# Designing a minibinder against a DUF4365 domain protein

A tryptophan on one of the target's strands offers its broad ring to the binder, near a loop bearing a leucine and a valine. The target is a DUF4365 domain-containing protein from Actinospica acidithermotolerans, and the binder is a helical miniprotein of 69 residues. All structures and outcomes here are computed predictions, and real binding may differ.

Target sequence: MGTETATLSATAAKGRFGVAYMRAVCSQAGVGFDETEPDGDVLAVDGTIWFAEGPVRVQLKCTGQFRIDGGTTASWEAKPEWREKWNRCLVPVYFVIVMLDPDEQAAWLRHHDTGTHLTAAAFWVRVNQTSESGSVTVPKSQRLHAETLTLWRDDVISGHLSSGSGVSI

Starting binder: HRKSFREARREAEAAGESGMKMALRYLQGVAEEVSPEQREKLRALFYASLGASAEELDRIADAVEEVLR

Here is the predicted structure of the unmutated complex.
């Protein structure tokens, strides 16, 4: 449900909210988030986070179809071409779902005298370096917050350690 | 016509683009078109390029061309 000022579809606005959520987490962690594809496609937003040690990529979804505290996982249908793209990526790739609960645009932000509460939570899973096919399963035990980015930076460091074999410089 | 890693690096330096961003853009673009074996070699070269000296980057440029040969 949009507002009288709306020029975006409700679906497009949801995608922009998911990016804003990711940017807020990145800002809290002191890193940048570069979007790598045009906005307006509400089903996918690709971006890159640049750590000093190297980058990671994020594929981002924002949806109201899941309850934040319902069940232990969320499953997202991945197109075969997404998995092919992820497997060709040179850096770690994370799939992030920003869950809106309730799925009501007017309720995404709740303003109080001392701050603003987002009715959203994000969860993540790494999607490259796996033999999985079909749906992406995102465990709700993997909550996205600023401390998560340390784990992602550690994956970059692991890539440095593993990349020295078999290639002559 | 595909630019070499060395050419892309020169252009990035002239444009003020960071070496890390140039290296990912170039090597990821090439990696989309190669075999899984070549891709693993390019991944190793990408990580080697991060923080590399100018001399090391020249050797990396040569290694990239060898992978693509």
């Amino acid at each position: 449900m949009g507002t009288e000022t709306a020029t975006l579809s409700a679906t497009a606005a949801k995608g922009r909210f998911g990016v804003a959520y990711m940017r807020a987490v990145c800002s809290q962690a002191g890193v940048g988030f570069d979007e790598t594809e045009p906005d307006g496609d509400v089903l996918a937003v690709d971006g890159t986070i640049w750590f000093a040690e190297g980058p990671v990529r994020v594929q981002l979804k924002c949806t109201g179809q899941f309850r934040i505290d319902g069940g232990t996982t969320a499953s997202w249908e991945a197109k075969p071409e997404w998995r092919e793209k992820w497997n060709r990526c040179l850096v770690p790739v994370y799939f992030v779902i920003v869950m809106l609960d309730p799925d009501e645009q007017a309720a995404w932000l709740r303003h109080h005298d001392t701050g603003t509460h987002l009715t959203a939570a994000a969860f993540w899973v790494r999607v490259n370096q796996t033999s999985e096919s079909g749906s992406v399963t995102v465990p709700k035990s993997q909550r996205l917050h600023a401390e998560t980015l340390t784990l992602w930076r550690d994956d970059v460091i692991s890539g440095h350690l593993s990349s020295g074999s078999g290639v002559s410089i | 016509h595909r630019k070499s890693f060395r050419e892309a690096r020169r252009e990035a330096e002239a444009a003020g683009e960071s070496g890390m961003k140039m290296a990912l853009r170039y090597l990821q673009g090439v990696a989309e078109e190669v075999s899984p074996e070549q891709r693993e070699k390019l991944r190793a070269l990408f990580y080697a390029s991060l923080g590399a000296s100018a001399e090391e980057l020249d050797r990396i440029a040569d290694a990239v061309e060898e992978v693509l040969r």

The binder's helix 2 runs from the target's W50 and P55 to its R88, C89 and L90. Helix 3 lies against the target's L90 and V91 and the helix carrying G159, H160 and S163. Each design is built on the best design so far and compared with it, and every change is in the binder.

## The patch around W50

The first change is L24F, in helix 2, where the leucine rests against the target's W50 and P55. It is expected to help, and this becomes the best design so far. The phenylalanine keeps those contacts and also reaches the target's R57 and V91. A larger, flat side chain probably fills this mostly nonpolar patch more completely.

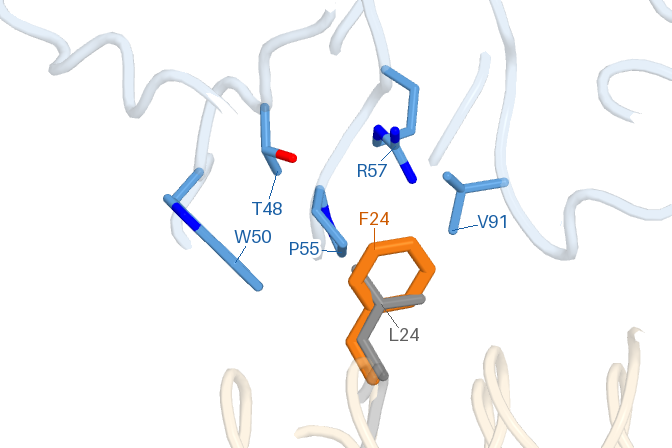
L24F beside the target's W50, P55, R57 and V91, with the old side chain gray, the new one orange and the target's residues blue. Here and below, any dashes link polar atoms that lie close in one sampled model; the text counts only contacts that most of the models share.

One turn earlier, M20F replaces a methionine lying on the target's W50 and G54. Little difference is expected, so M20 stays. The ring adds the target's E53, which the binder's L50 now touches too, but the salt bridge from the binder's K21 to the target's D34 disappears. The gain and the loss may cancel.

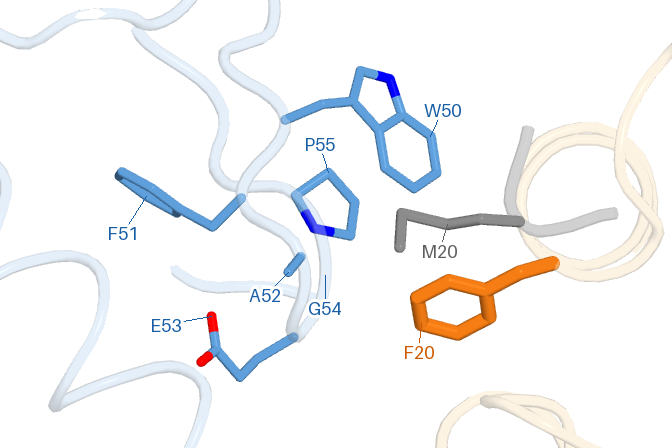
M20F with the target's W50, E53, G54 and P55.

## Around L90 and the target's tail

R43F alters helix 3, where the arginine leans on the target's L90 and hydrogen bonds to the backbone of C89 and L90. The change is expected to hurt badly. Phenylalanine touches the target's L90, G159 and S163, but its side chain cannot donate a hydrogen bond, and the added contact apparently does not make up for that.

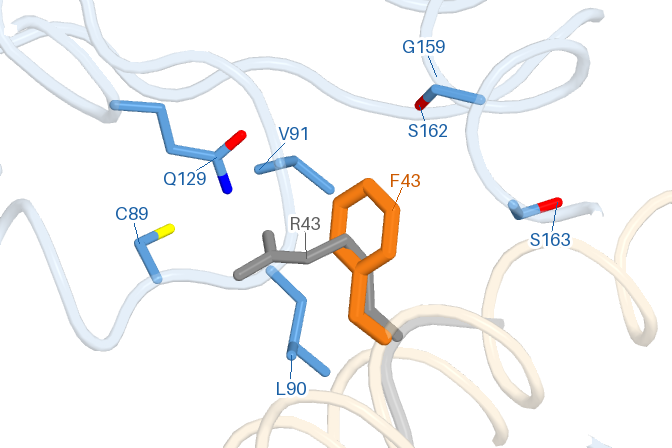
R43F among the target's C89, L90, G159 and S163.

R43W gives the same arginine's place by the target's C89 and L90 to a ring that has a donor. Again the prediction is that it hurts a great deal. Tryptophan keeps a hydrogen bond to the L90 backbone and meets L90, S162 and S163, yet the bond to C89 is gone. A bulky, rigid ring seems a poor substitute for arginine's reach and multiple donors.

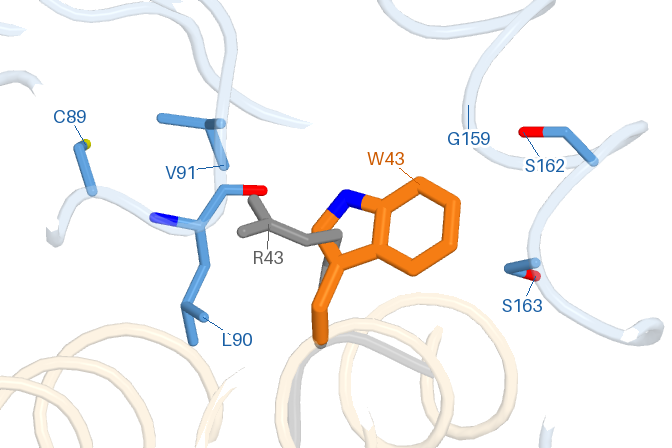
R43W with the target's C89, L90, S162 and S163.

In helix 4, I60E replaces an isoleucine that touches I169, the last residue of the target sequence. This is expected to hurt severely. The glutamate finds no lasting partner on the target. Losing a nonpolar contact may matter, though a charge here could also disturb the packing of the binder's own helices.

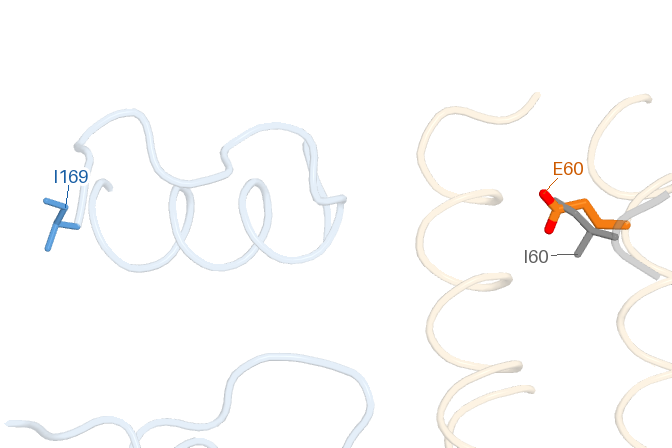
I60E near the target's I169.

L27M+L42N changes leucines in helices 2 and 3, each of which only grazes the target's L90. Together they are expected to hurt. Both new residues still just brush L90. Elsewhere the binder's F46 gains contact with L90, R39 loses its close charge opposition with the target's R88, and R43 loses its bond to the C89 backbone. That lost bond could explain the result, but neither change can be singled out.

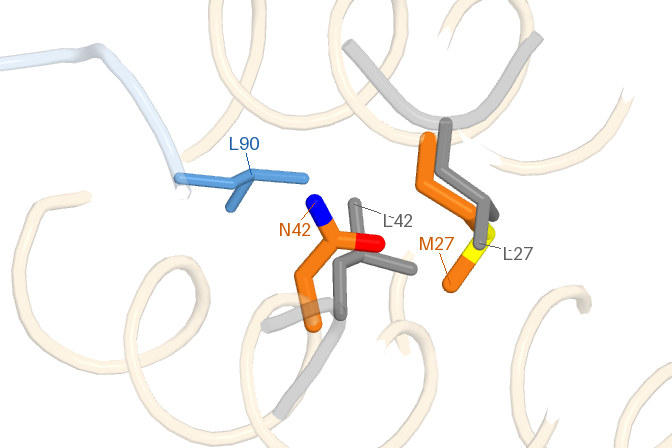
L27M+L42N beside the target's L90.

## R88 and the helix bearing H160

A31E+L50Q replaces a helix 2 alanine against the target's L90 and a loop leucine against its H160. The pair is expected to hurt considerably. E31 leaves L90 for a salt bridge with the target's R88, while Q50 stays on H160. The binder's M20 and Q28 also pick up contact with P55 and L90, respectively. Making both nonpolar positions polar may cost more than the salt bridge returns, although their shares are unknown.

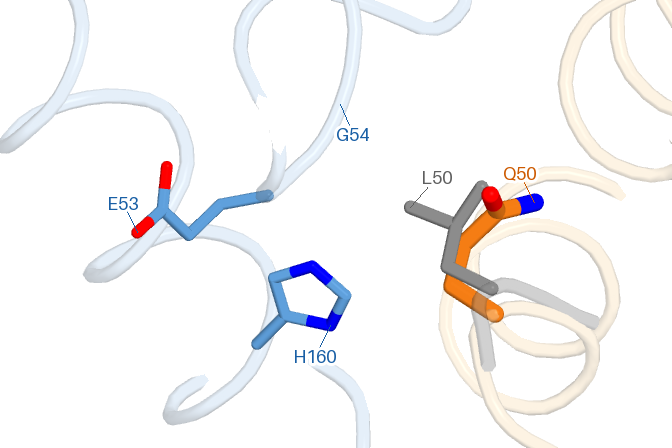
L50Q with the target's E53, G54 and H160.

R43H puts a shorter polar side chain in place of the arginine bonded to the target's C89 and L90 backbone. Histidine is expected to hurt, though less than the larger rings. It touches the target's L90 and S163 and makes neither hydrogen bond. Every replacement tried here loses the C89 bond and the arginine's firm positive charge, so either may underlie the shared decline.

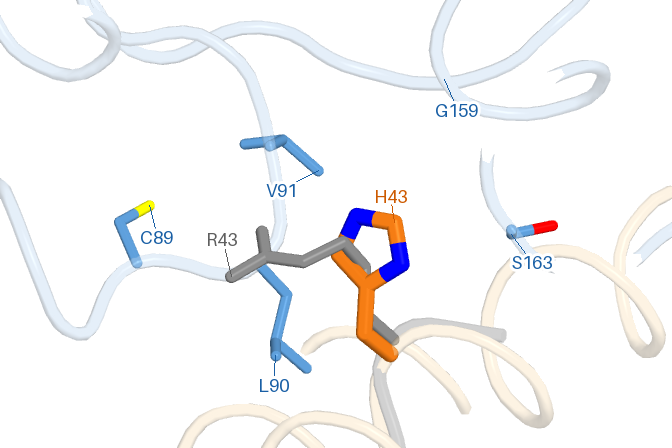
R43H with the target's C89, L90 and S163.

R39Q+Y47H changes two residues of helix 3. The arginine touches the target's R88 despite their like charges, and the tyrosine covers G159, H160 and S163. Predicted binding is hurt sharply. Q39 still meets R88, but H47 gives up the tyrosine's contacts and only skims L90 and V156, while the binder's R43 loses its bond to the L90 backbone. These losses probably outweigh any relief from repulsion, though neither change is tested alone.

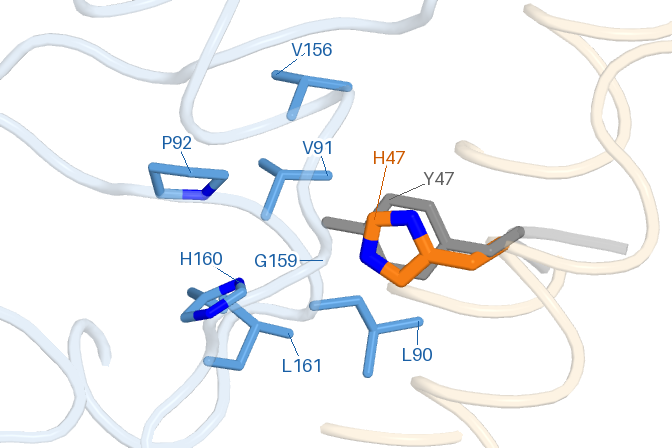
Y47H with the target's L90, V156, G159 and H160.

E32R reverses the charge of a helix 2 glutamate that forms a salt bridge with the target's R88. The change is expected neither to help nor to hurt, and E32 is retained. A hydrogen bond to R88 involving backbone takes the place of the salt bridge. The charge pair therefore looks dispensable, at least when another polar contact stands in.

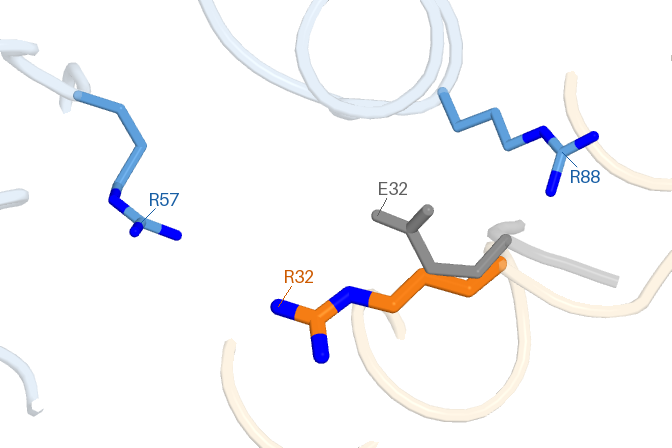
E32R near the target's R57 and R88.

A44T enlarges a helix 3 alanine that makes only glancing contact with the target's S163. The expected effect is about neutral, and the alanine remains. Threonine sits more fully against S163, so there seems to be room for it but little to gain.

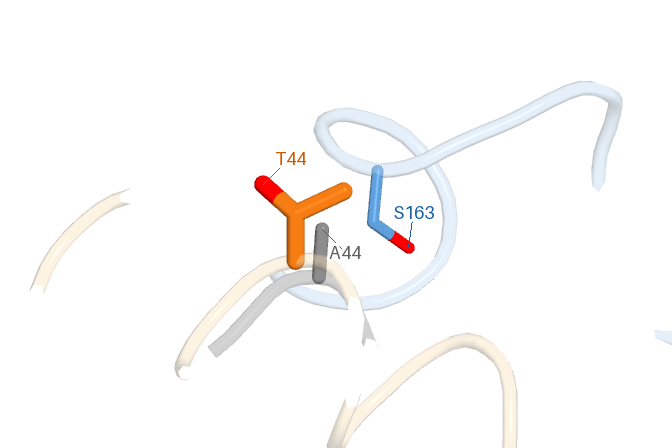
A44T beside the target's S163.

## The flanks of the site

L45E+A63P replaces a helix 3 leucine touching the target's I169 and a helix 4 alanine with no stable target contact. This design is expected to hurt binding greatly. Neither new residue holds on to the target, and contact with its G54 passes from the binder's M20 to L50. The glutamate removes a nonpolar contact and proline tends to break helices, so either could be responsible.

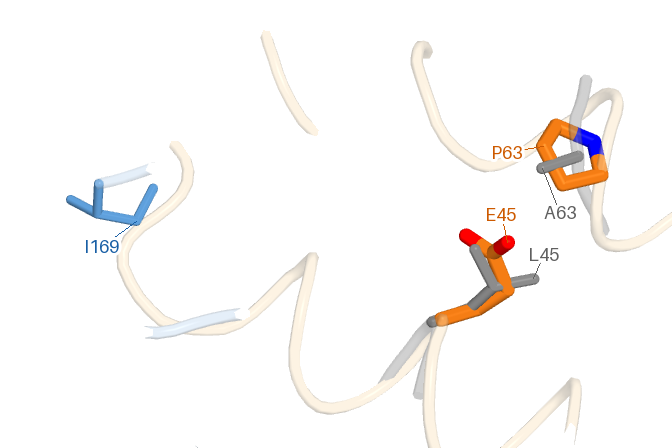
L45E+A63P with the target's I169.

M20L+A44S changes the methionine on the target's W50 and G54 along with the alanine at the edge of its S163. The combination is expected to hurt. Leucine and serine keep much the same contacts as before, which leaves the result unexplained. Leucine's branched shape or serine's weaker preference for helices might contribute.

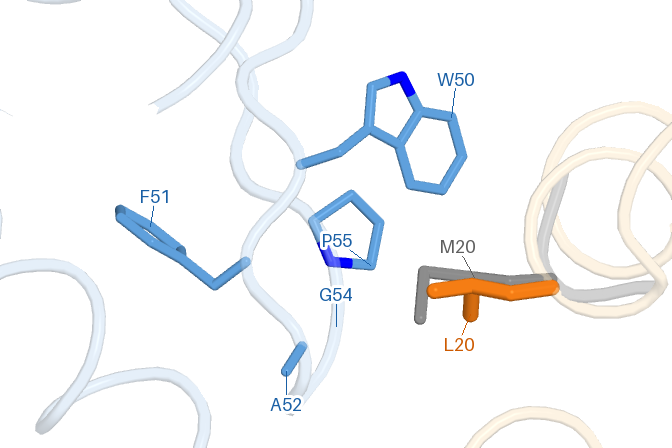
M20L with the target's W50, G54 and P55.

## The stretch from R88 to V91

R39M+F46V removes the helix 3 arginine beside the target's R88 and shrinks the phenylalanine lying on P55 and V91. The changes are expected to hurt heavily. The binder can no longer be placed on the target with confidence, so there are no reliable new contacts to read. Lost nonpolar bulk at position 46 is a plausible cause, but this design cannot separate the changes.

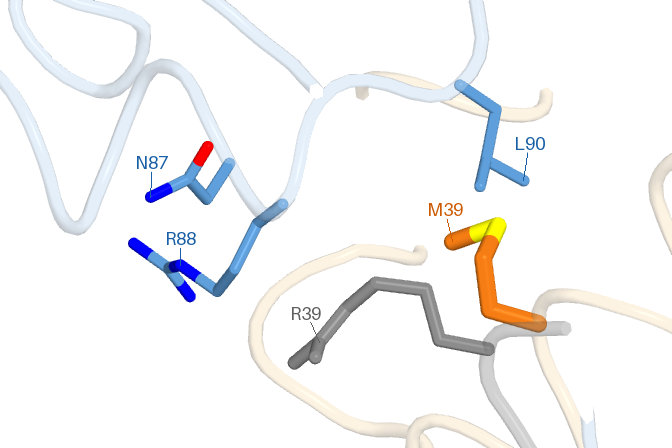
R39M near the target's N87, R88 and L90.

Q28V+E32D shortens two side chains in helix 2. The glutamine hydrogen bonds to the backbone of the target's R88 and L90 and touches C89, while the glutamate pairs with R88. Here too the changes are expected to hurt a great deal, and the binder's position becomes uncertain. Valine cannot make glutamine's hydrogen bonds, and the tolerance of E32R points toward Q28V as the cause. Aspartate is not tested alone, however, and both new residues suit a helix less well.

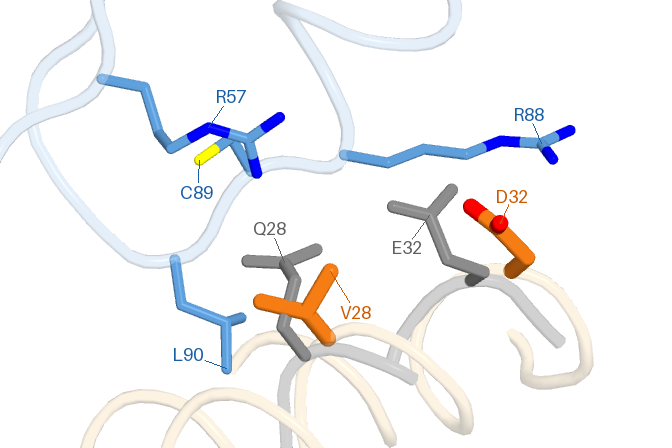
Q28V+E32D with the target's R88, C89 and L90.

F46V now comes by itself, taking away the ring that rests on the target's P55 and V91. Even alone it is expected to hurt severely. Valine loses both and touches L90 instead. The binder's R39 also meets L90, and the target's G54 trades the binder's M20 for L50. Valine is probably too short to fill the space, and this change could account for much of the loss with R39M+F46V.

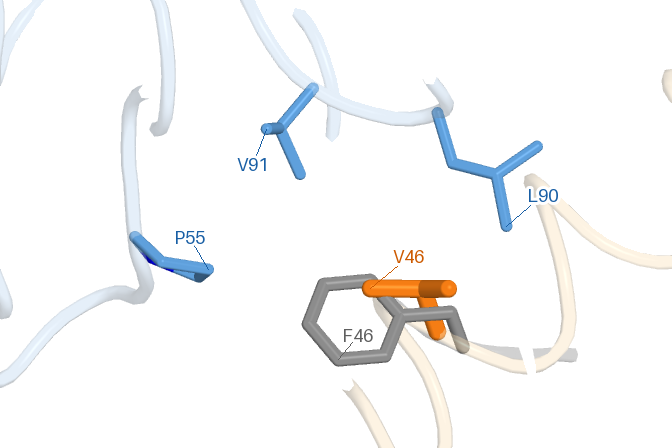
F46V with the target's P55, L90 and V91.

M22F+L27F brings aromatic rings into helix 2, replacing a methionine with no persistent target contact and a leucine that just brushes the target's L90. The pair is expected to help, and both changes are kept. F22 remains off the target and F27 still only grazes L90, so their contacts do not explain the gain. The rings may firm up the binder's own packing, but neither can be credited separately.

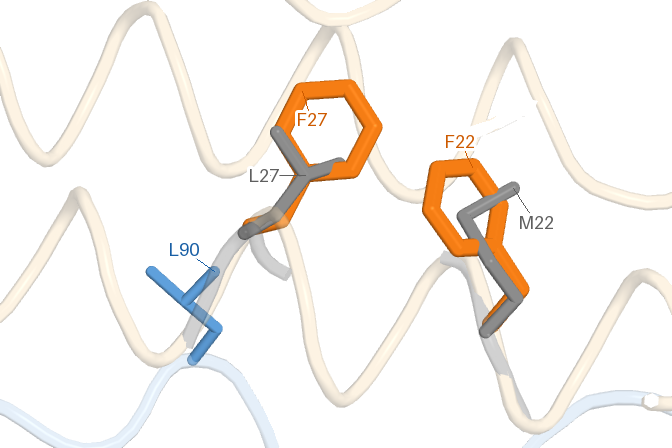
M22F+L27F with the target's L90.

## The interface as a whole

The best design overall carries M22F+L24F+L27F. It is predicted to bind far better than the starting binder, and its interface is modelled with confidence.

Final binder: HRKSFREARREAEAAGESGMKFAFRYFQGVAEEVSPEQREKLRALFYASLGASAEELDRIADAVEEVLR

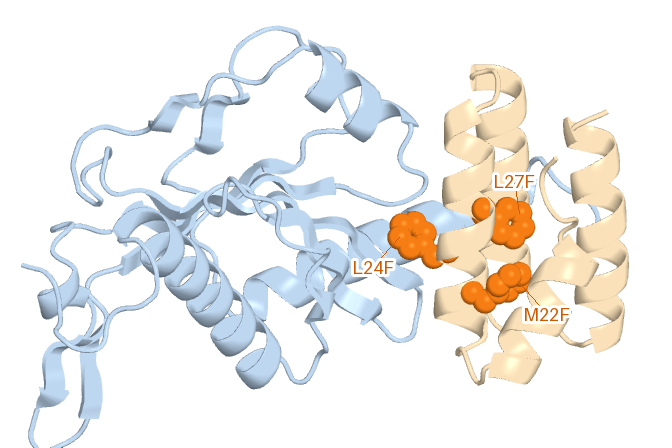
The final complex, with the target pale blue, the binder pale orange and the side chains that differ from the start shown as orange spheres.

The predictions favor large aromatic side chains over the target's W50, P55 and V91, supplied by the binder's F24 and F46. Methionine and phenylalanine serve about equally at neighboring position 20. They also favor long hydrogen bond donors facing the target's backbone from R88 to L90, namely R43 and, on less direct evidence, Q28. Y47 against the target's G159, H160 and S163 appears worth keeping, though it is changed only in a pair, and F22 and F27 are best carried together.

There is some freedom at binder positions 32 and 44, where arginine and threonine, respectively, make little predicted difference. The predictions argue against rings at 43, a small side chain at 46 and glutamate at 60. Paired changes also suggest caution with polar residues at 31, 42, 45 and 50 and with proline in helix 4. An added salt bridge or the removal of a like charge at the target's R88 is not favored when nonpolar packing or backbone hydrogen bonds are lost along with it.